# Designing a minibinder against an ABM domain-containing protein

The target is an ABM domain-containing protein from Actinomycetota.

Target sequence: MLGLIVRFNLKDAEAAQKFDALVAEISRQVESSEPGTLLYVVNTVEGAPLSRIFYEVYADGDAFEAHEATEHIKYFLNERERYITDLRVEFVTPVSGKNRPDVR

Starting minibinder sequence: SILARLREAAKRGPGAFLELLRAYLEEAKANGELADLGDALRFMSRALFRFYEIADEEQQRTTQEYFNKVSSARSADEGFALMDEFIDSM

Predicted complex (target, then binder):
């Protein structure tokens, strides 16, 4: 099990609106078609209206490969360039907490 | 598929994985494969994620660095160059 914390910074308010619409559609498809994606939560950031933080957790490398192989992720990776200025990814391992996916 | 071959190489260790990865990337570039940015990023991120799973702590830090660099690449050519740097650093 491996998690990603992804911070996206967005160009301006219009870009943020379009990014949120894109991500809303991506999130629906992740929920309906990616059983190996255990968490996919998109957050706004207090005091940073042009930032979004994604918390993603994958069951294993096969789950991450399946996520990346989808048409909706290919579309997201190509479209996001219109809206973002930069991104930063942190690799995280869930160790404790409420609603943490169990690894068996 | 190449991803299946990389999964099998990972069972043999980091060296076998990186050897196969470099050979594939050289051939893909020569053949014009992975020319689309989205296709390149998706392949490279999956390869880096798989390597991270078998890497030691120092290799994991470098892998995360290059995962970030590749994720921010603006062309497939930039991605290929970053992957060469990554493999050379191992």
């Amino acid at each position: 099990m491996l998690g990603l914390i992804v911070r996206f910074n967005l160009k301006d308010a219009e870009a943020a609106q379009k990014f949120d619409a894109l991500v809303a559609e991506i999130s629906r498809q992740v929920e309906s078609s990616e059983p190996g994606t255990l968490l996919y939560v998109v957050n706004t950031v207090e005091g940073a209206p042009l930032s979004r933080i994604f918390y993603e957790v994958y069951a294993d490398g096969d789950a991450f490969e399946a996520h990346e192989a989808t048409e909706h992720i290919k579309y997201f990776l190509n479209e996001r360039e219109r809206y973002i200025t930069d991104l930063r990814v942190e690799f995280v391992t869930p160790v404790s907490g409420k609603n943490r996916p169990d690894v068996r | 598929s190449i991803l299946a071959r990389l999964r099998e190489a990972a069972k043999r260790g980091p060296g076998a994985f990186l050897e196969l990865l470099r050979a594939y990337l050289e051939e893909a570039k020569a053949n014009g494969e992975l020319a689309d940015l989205g296709d390149a990023l998706r392949f490279m991120s999956r390869a880096l994620f798989r390597f991270y799973e078998i890497a030691d702590e120092e290799q994991q830090r470098t892998t995360q660095e290059y995962f970030n660099k590749v994720s921010s690449a603006r062309s497939a050519d930039e991605g290929f160059a970053l992957m060469d740097e990554f493999i050379d650093s191992m």

Every structure and every effect on binding described here is a computational prediction rather than a measurement.

## Round 1: S72->N

The first mutation replaces S72, in the binder's fourth helix, with asparagine. The serine makes only glancing contact with target L87.

Predicted affinity rises sharply, and this variant becomes the working design. N72 hydrogen-bonds to the backbone of target L87, probably because the longer amide reaches a strand that the serine hydroxyl cannot. Elsewhere, binder D36 and R42 gain hydrogen bonds to target N78 and the T70 backbone, respectively, while several contacts disappear, including a hydrogen bond from binder S45 to target E68. These shifts may also affect the result.

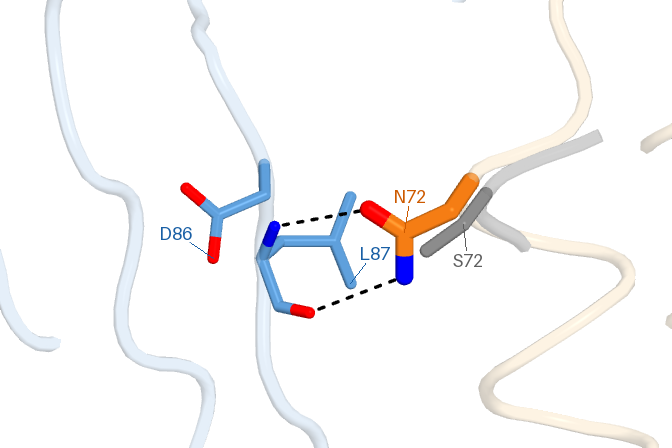
S72->N, with the old side chain in gray, the new one in orange and target residues D86 and L87 in blue. Throughout, dashed lines are the polar contacts of just the one model drawn; the description keeps to bonds found in a majority of the models.

## Round 2: F49->I

Binder F49, in the third helix, rests against target L2, G61 and F64. The mutation exchanges its aromatic ring for a branched isoleucine.

The exchange raises predicted affinity and is carried forward. I49 keeps target L2 and F64, gives up G61 and gains F91. Its partners are now all hydrophobic side chains, which suggests that isoleucine fits this nonpolar patch better despite being smaller.

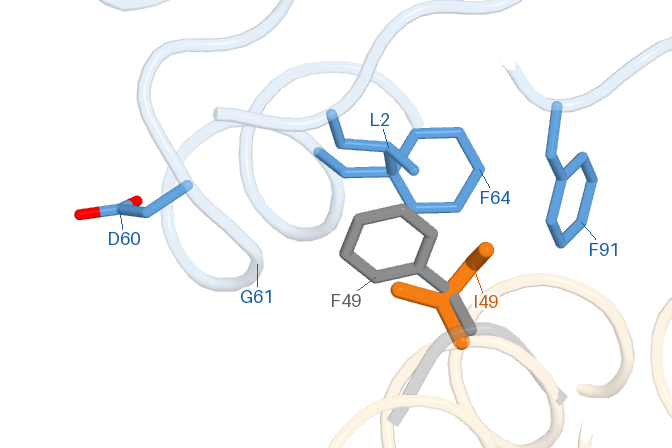
F49->I among target L2, D60, G61, F64 and F91.

## Round 3: F67->V

From the fourth helix, binder F67 meets target F64, V89 and F91. Here valine takes its place.

Predicted affinity falls, so the working design keeps F67. Valine still touches target V89 and F91 but no longer reaches F64. The ring appears to bridge the target's helix and strand, a gap that valine is too short to span.

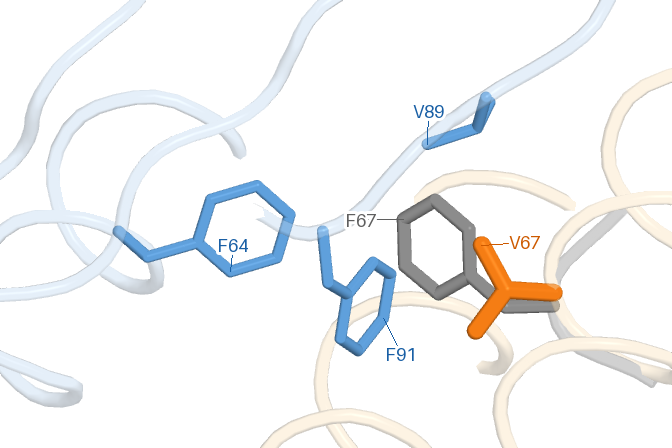
F67->V beside target F64, V89 and F91.

## Round 4: R74->K

Binder R74 lies in a loop, where it forms a salt bridge with target E81 and approaches the similarly charged target K11. It is mutated to lysine.

Predicted affinity is essentially unchanged, and the mutation is not kept. Lysine preserves the salt bridge, avoids target K11 and hydrogen-bonds to the backbone of target T85. These changes look favorable, but they bring no clear benefit.

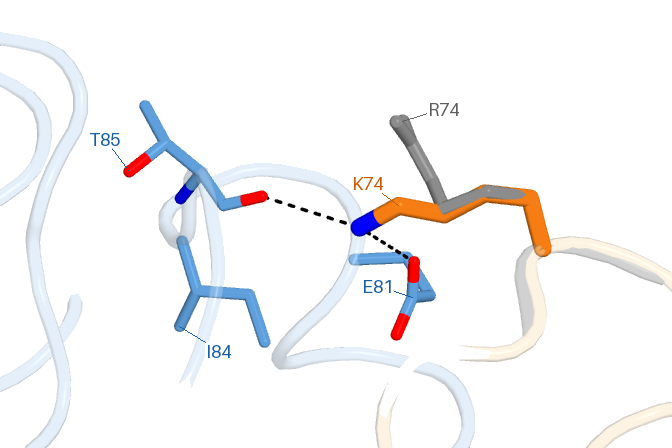
R74->K with target E81, I84 and T85.

## Round 5: R46->T

Threonine replaces R46 in the binder's third helix. The arginine lies against the acidic target residues E65 and E68.

With threonine, predicted affinity rises, and T46 joins N72 and I49 in the working design. It touches only target E65, so added contacts do not explain the gain. The arginine forms no salt bridge with either glutamate, and one possibility is that a compact residue fills this space without the cost of confining a long, flexible chain.

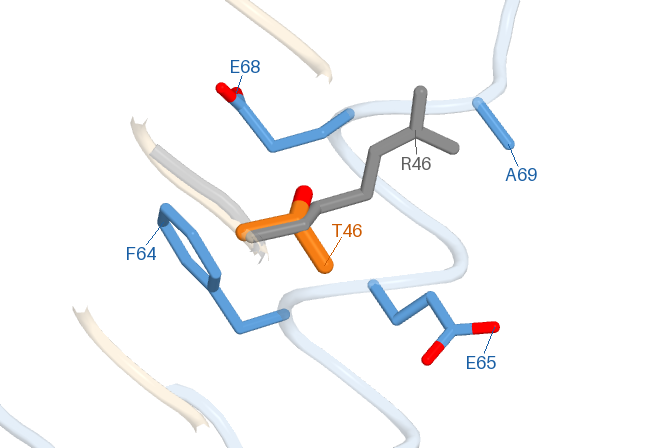
R46->T facing target F64, E65, E68 and A69.

## Round 6: N68->T

Binder N68, in the fourth helix, contacts target R88 and V89 and hydrogen-bonds to the V89 backbone. This round substitutes threonine.

There is no clear change in predicted affinity, and N68 stays. Threonine retains the backbone hydrogen bond but loses the packing. Nearby, binder Q64 gains a hydrogen bond to the backbone of target F91, and binder F67 reaches target L4, which may offset the loss.

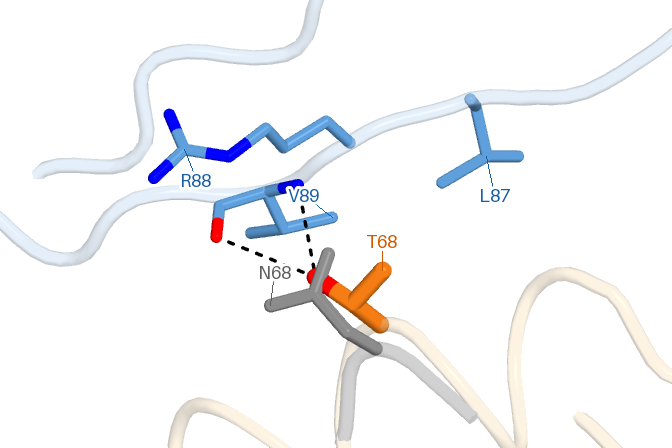
N68->T alongside target L87, R88 and V89.

## Round 7: F67->I

Binder F67, whose ring contacts target F64, V89 and F91, is now mutated to isoleucine, one carbon larger than valine.

The result is a fall in predicted affinity, and phenylalanine is retained. I67 touches only target F91. The binder's third helix also loses contacts, including that of S45 with target F64 and the hydrogen bond from E53 to the target G61 backbone. Together with round 3, this suggests that hydrophobicity is insufficient here without the reach and flat face of the ring.

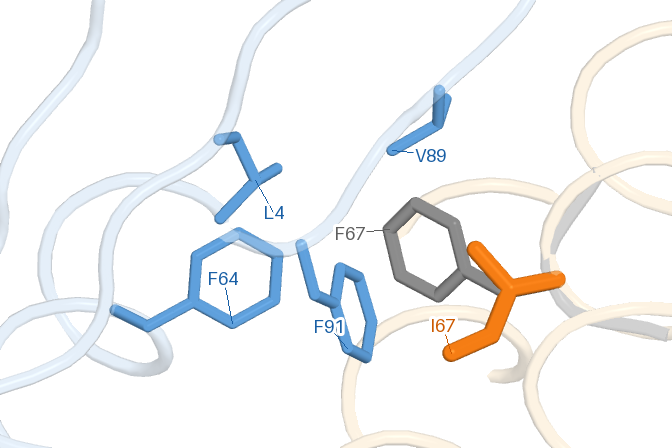
F67->I with target L4, F64, V89 and F91.

## Round 8: R74->K

The lysine mutation in the binder's loop is repeated, this time with T46 present. In this working design, R74 only grazes target E81.

Predicted affinity holds steady, and arginine remains. Lysine again forms a salt bridge with target E81 and a hydrogen bond to the target T85 backbone. Polar contacts from a loop may add little because water competes for the same groups.

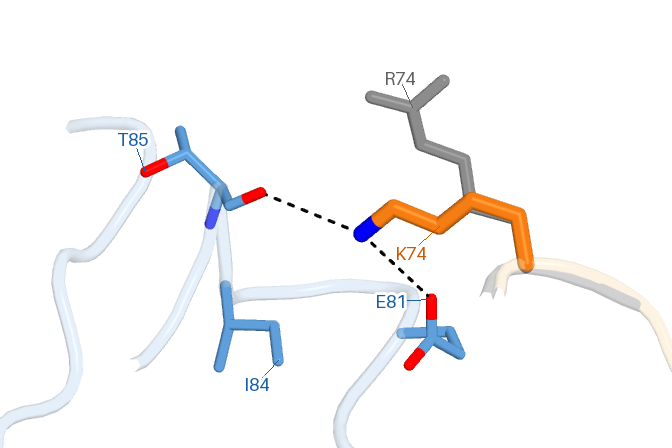
R74->K near target E81, I84 and T85.

## Round 9: Y52->F

Binder Y52, in the third helix, leans on target F91. Mutation to phenylalanine removes its hydroxyl group.

This leaves predicted affinity about where it was, and the working design keeps Y52. F52 makes the same contact with target F91, so the ring probably supplies the interaction with little help from the hydroxyl.

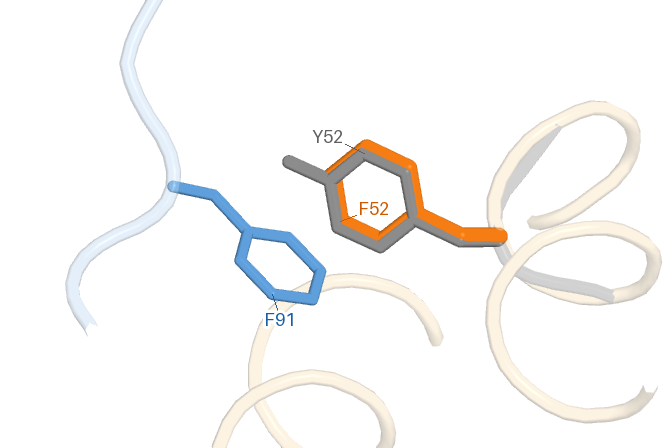
Y52->F next to target F91.

## Round 10: Q64->L

In the fourth helix, binder Q64 hydrogen-bonds to target E90 and lies against target F91. It is replaced by leucine, which is similar in size but nonpolar.

Predicted affinity hardly moves, and leucine is not adopted. The hydrogen bond disappears, the contact with target F91 persists, and binder F67 gains target L4. Either the hydrogen bond is worth little or the added nonpolar contact compensates for it.

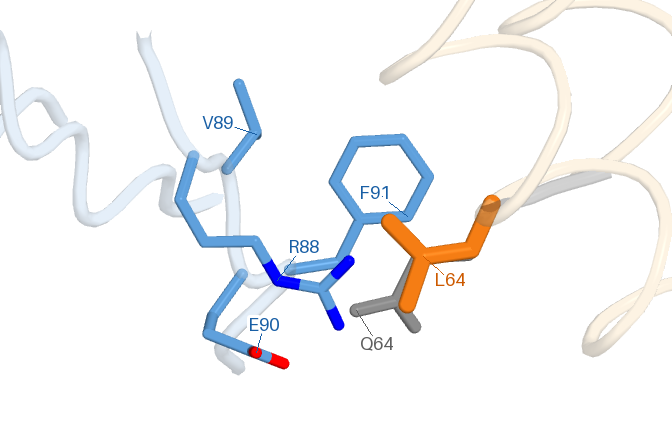
Q64->L beside target R88, V89, E90 and F91.

## Round 11: N68->Y

A bulky tyrosine replaces binder N68, which sits against target R88 and V89 and hydrogen-bonds to the backbone of the latter.

The variant is level with the working design in predicted affinity and is set aside. Y68 touches only target R88. Meanwhile, binder F67 gains target L4, and binder R74 engages target E81 and the T85 backbone. The bond to target V89 therefore seems dispensable, at least when other contacts adjust.

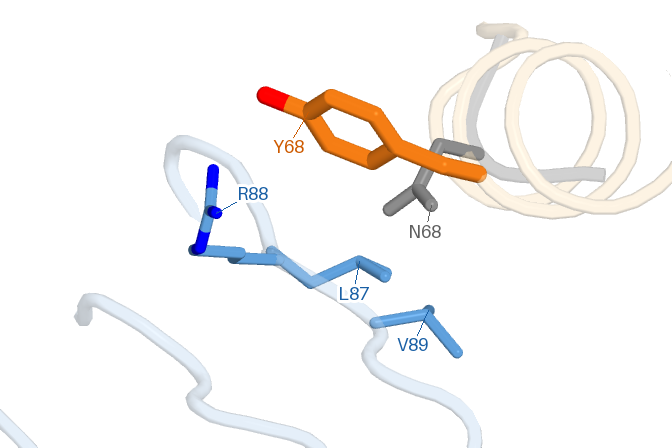
N68->Y with target L87, R88 and V89.

## Round 12: Q64->A

Binder Q64, with its hydrogen bond to target E90 and its contact with target F91, is cut back to alanine.

No appreciable shift in predicted affinity follows, and Q64 stays. Alanine still touches target F91, and binder F67 again reaches target L4. Since neither leucine nor alanine can supply the side-chain bond to target E90, that bond is unlikely to be a major support of the interface.

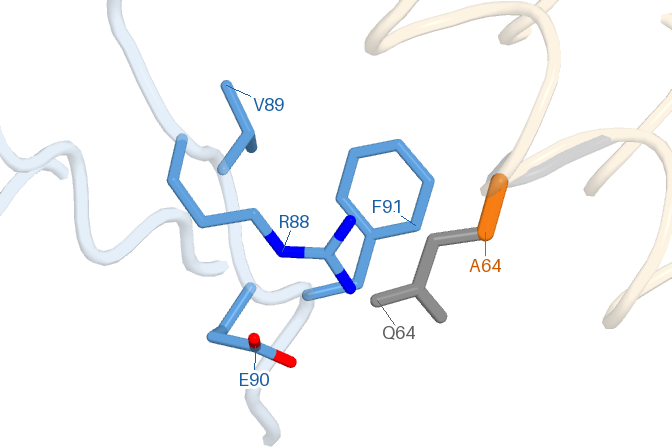
Q64->A near target R88, V89, E90 and F91.

## Round 13: L37->Y

At the start of the third helix, binder L37 contacts target E81. The mutation introduces tyrosine, with a larger surface and a hydroxyl group.

Predicted affinity stays much the same, so L37 is kept. Y37 lies against target L77 and E81 and hydrogen-bonds to E81. The contacts alone do not explain why these additions bring no gain.

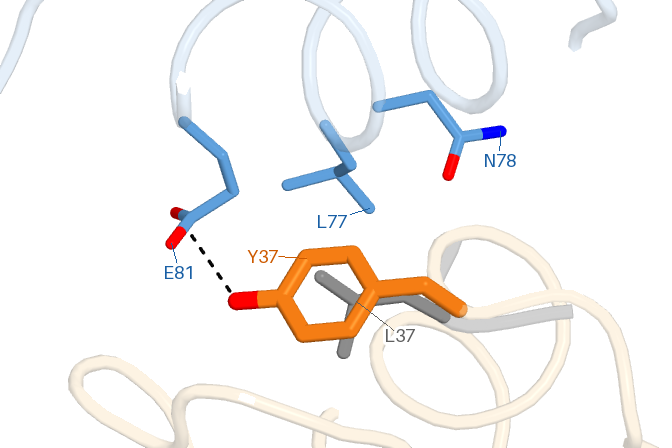
L37->Y facing target L77, N78 and E81.

## Round 14: R42->Y

Binder R42, in the third helix, hydrogen-bonds to the backbones of target E68, A69 and T70 and forms a salt bridge with target E71. It also lies against target E68 and the like-charged K74. Tyrosine is substituted for it.

Predicted affinity falls steeply, and R42 is retained. Y42 touches target E68, A69 and K74, but the backbone hydrogen bonds and the salt bridge are gone. Binder D39 also loses its salt bridge with target K74, while binder S45 trades contact with target F64 for a hydrogen bond to E68. Arginine probably caps the carbonyl groups at the end of a target helix, a role that tyrosine's lone, uncharged hydroxyl cannot fill.

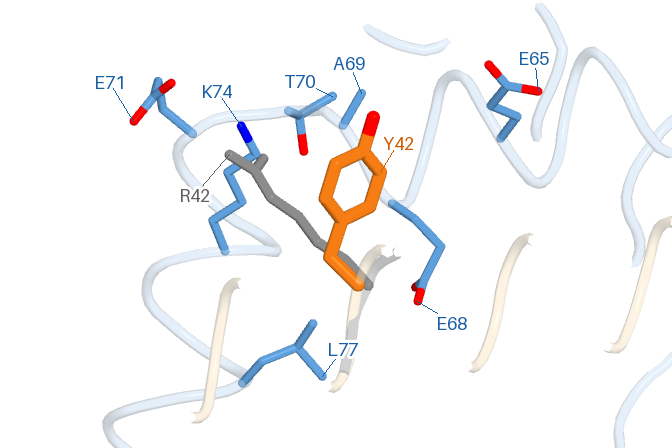
R42->Y among target E68, A69, T70, E71, K74 and neighboring residues.

## Round 15: R50->E

Further along the third helix, binder R50 contacts target G61 and D62 and forms salt bridges with target D62 and E65. Glutamate reverses its charge.

The reversal lowers predicted affinity and is discarded. E50 loses these contacts and places a negative charge near target E65. The likely cause is that attraction to this acidic stretch of the target gives way to repulsion.

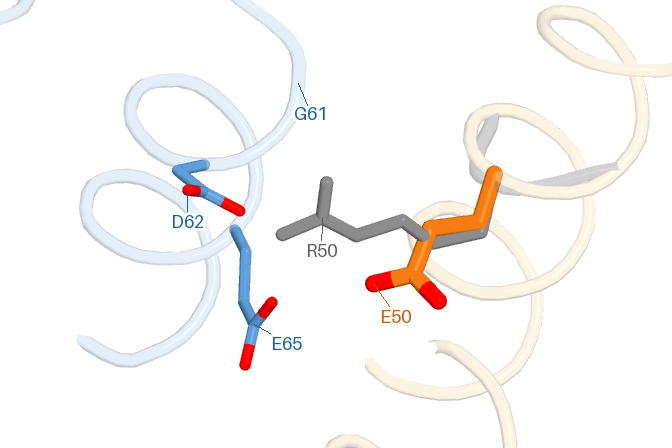
R50->E opposite target G61, D62 and E65.

## Round 16: R74->S

Binder R74, the loop residue in marginal contact with target E81, is mutated to a small, uncharged serine.

Predicted affinity neither rises nor falls appreciably, and the working design is unaltered. Serine likewise only brushes target E81. Arginine, lysine and serine all fare similarly, implying that neither length nor positive charge matters much here.

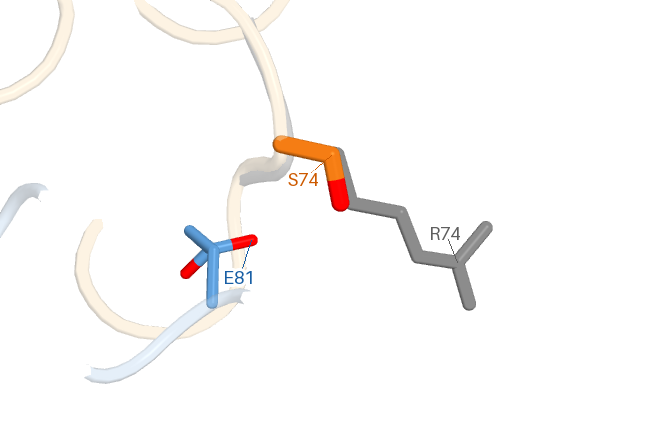
R74->S with target E81.

## Round 17: T46->Y

Binder T46 rests against target E65 from the middle of the third helix. This round enlarges it to tyrosine.

A large fall in predicted affinity follows, and T46 stays. Y46 keeps the contact with target E65 and even adds a hydrogen bond to it. However, binder R50 loses its packing against target D62, and binder E53 loses its hydrogen bond to the target G61 backbone. The bulky ring may prevent the helix from seating closely, at a cost that outweighs the new bond.

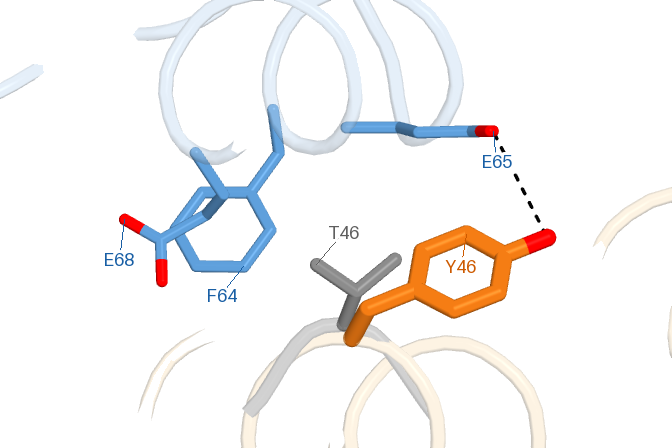
T46->Y beside target F64, E65 and E68.

## Round 18: T46->A

The same binder threonine, in contact with target E65, is now reduced to alanine, a residue that favors helices.

Predicted affinity falls, and threonine is again retained. A46 loses target E65 and only skims target F64. The variants at this position point to a preferred size: alanine seems too short to hold the contact, whereas arginine and tyrosine seem larger than the space comfortably allows.

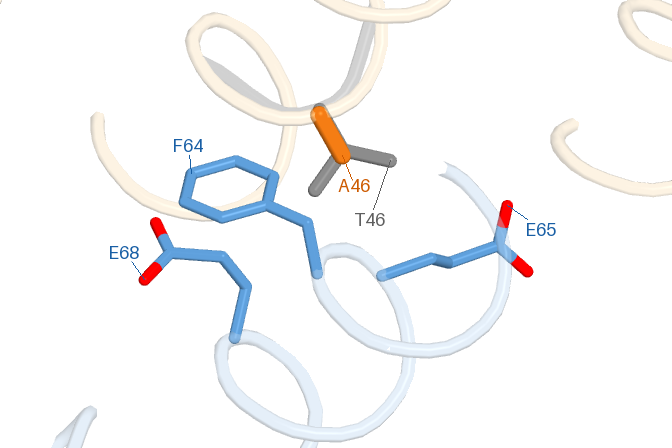
T46->A with target F64, E65 and E68.

## Round 19: R7->L

Binder R7 reaches from the first helix to form a salt bridge with target E65. It is mutated to leucine.

The effect on predicted affinity is negligible, and R7 remains. L7 has no persistent contact with the target, and binder R50 loses its packing against target D62. The R7 salt bridge may be largely redundant, since binder R50 also pairs with target E65.

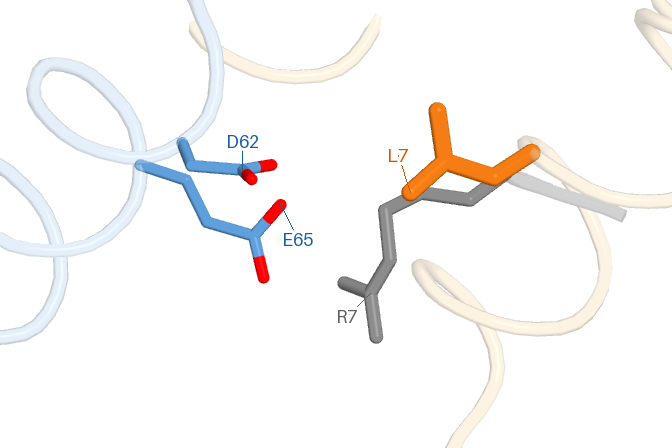
R7->L with target D62 and E65.

## The best design and what the target favors

The highest-ranked design carries S72->N, F49->I and R46->T. Its predicted affinity is far above that of the starting design, and its interface is modelled with confidence.

Final sequence: SILARLREAAKRGPGAFLELLRAYLEEAKANGELADLGDALRFMSTALIRFYEIADEEQQRTTQEYFNKVSNARSADEGFALMDEFIDSM

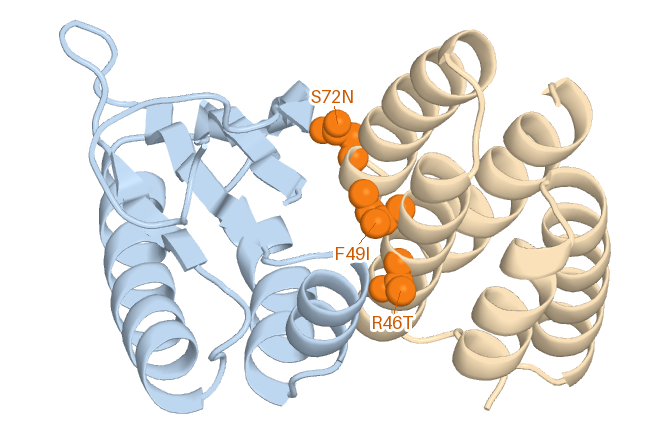
The final complex, with the target in pale blue, the binder in pale orange and the side chains that differ from the start as orange spheres.

The predictions favor a binder that covers the hydrophobic patch formed by target L2, F64, V89 and F91 with closely fitted side chains. Isoleucine is preferred to phenylalanine at binder position 49, whereas position 67 calls for phenylalanine over valine or isoleucine.

Around this patch, the predictions favor particular polar contacts. Binder R42 engages the target backbone from E68 to T70 and the charge of E71, binder R50 pairs with target D62 and E65, and binder N72 reaches the backbone of target L87. At binder position 46, a compact threonine against target E65 fares best. Binder positions 7, 37, 52, 64, 68 and 74 tolerate the individual mutations tried, even when a hydrogen bond or salt bridge is gained or lost.

The changes to avoid, according to the predictions, are a smaller branched residue at binder position 67, a negative charge at 50, alanine or arginine at 46 and, above all, tyrosine at 42 or 46.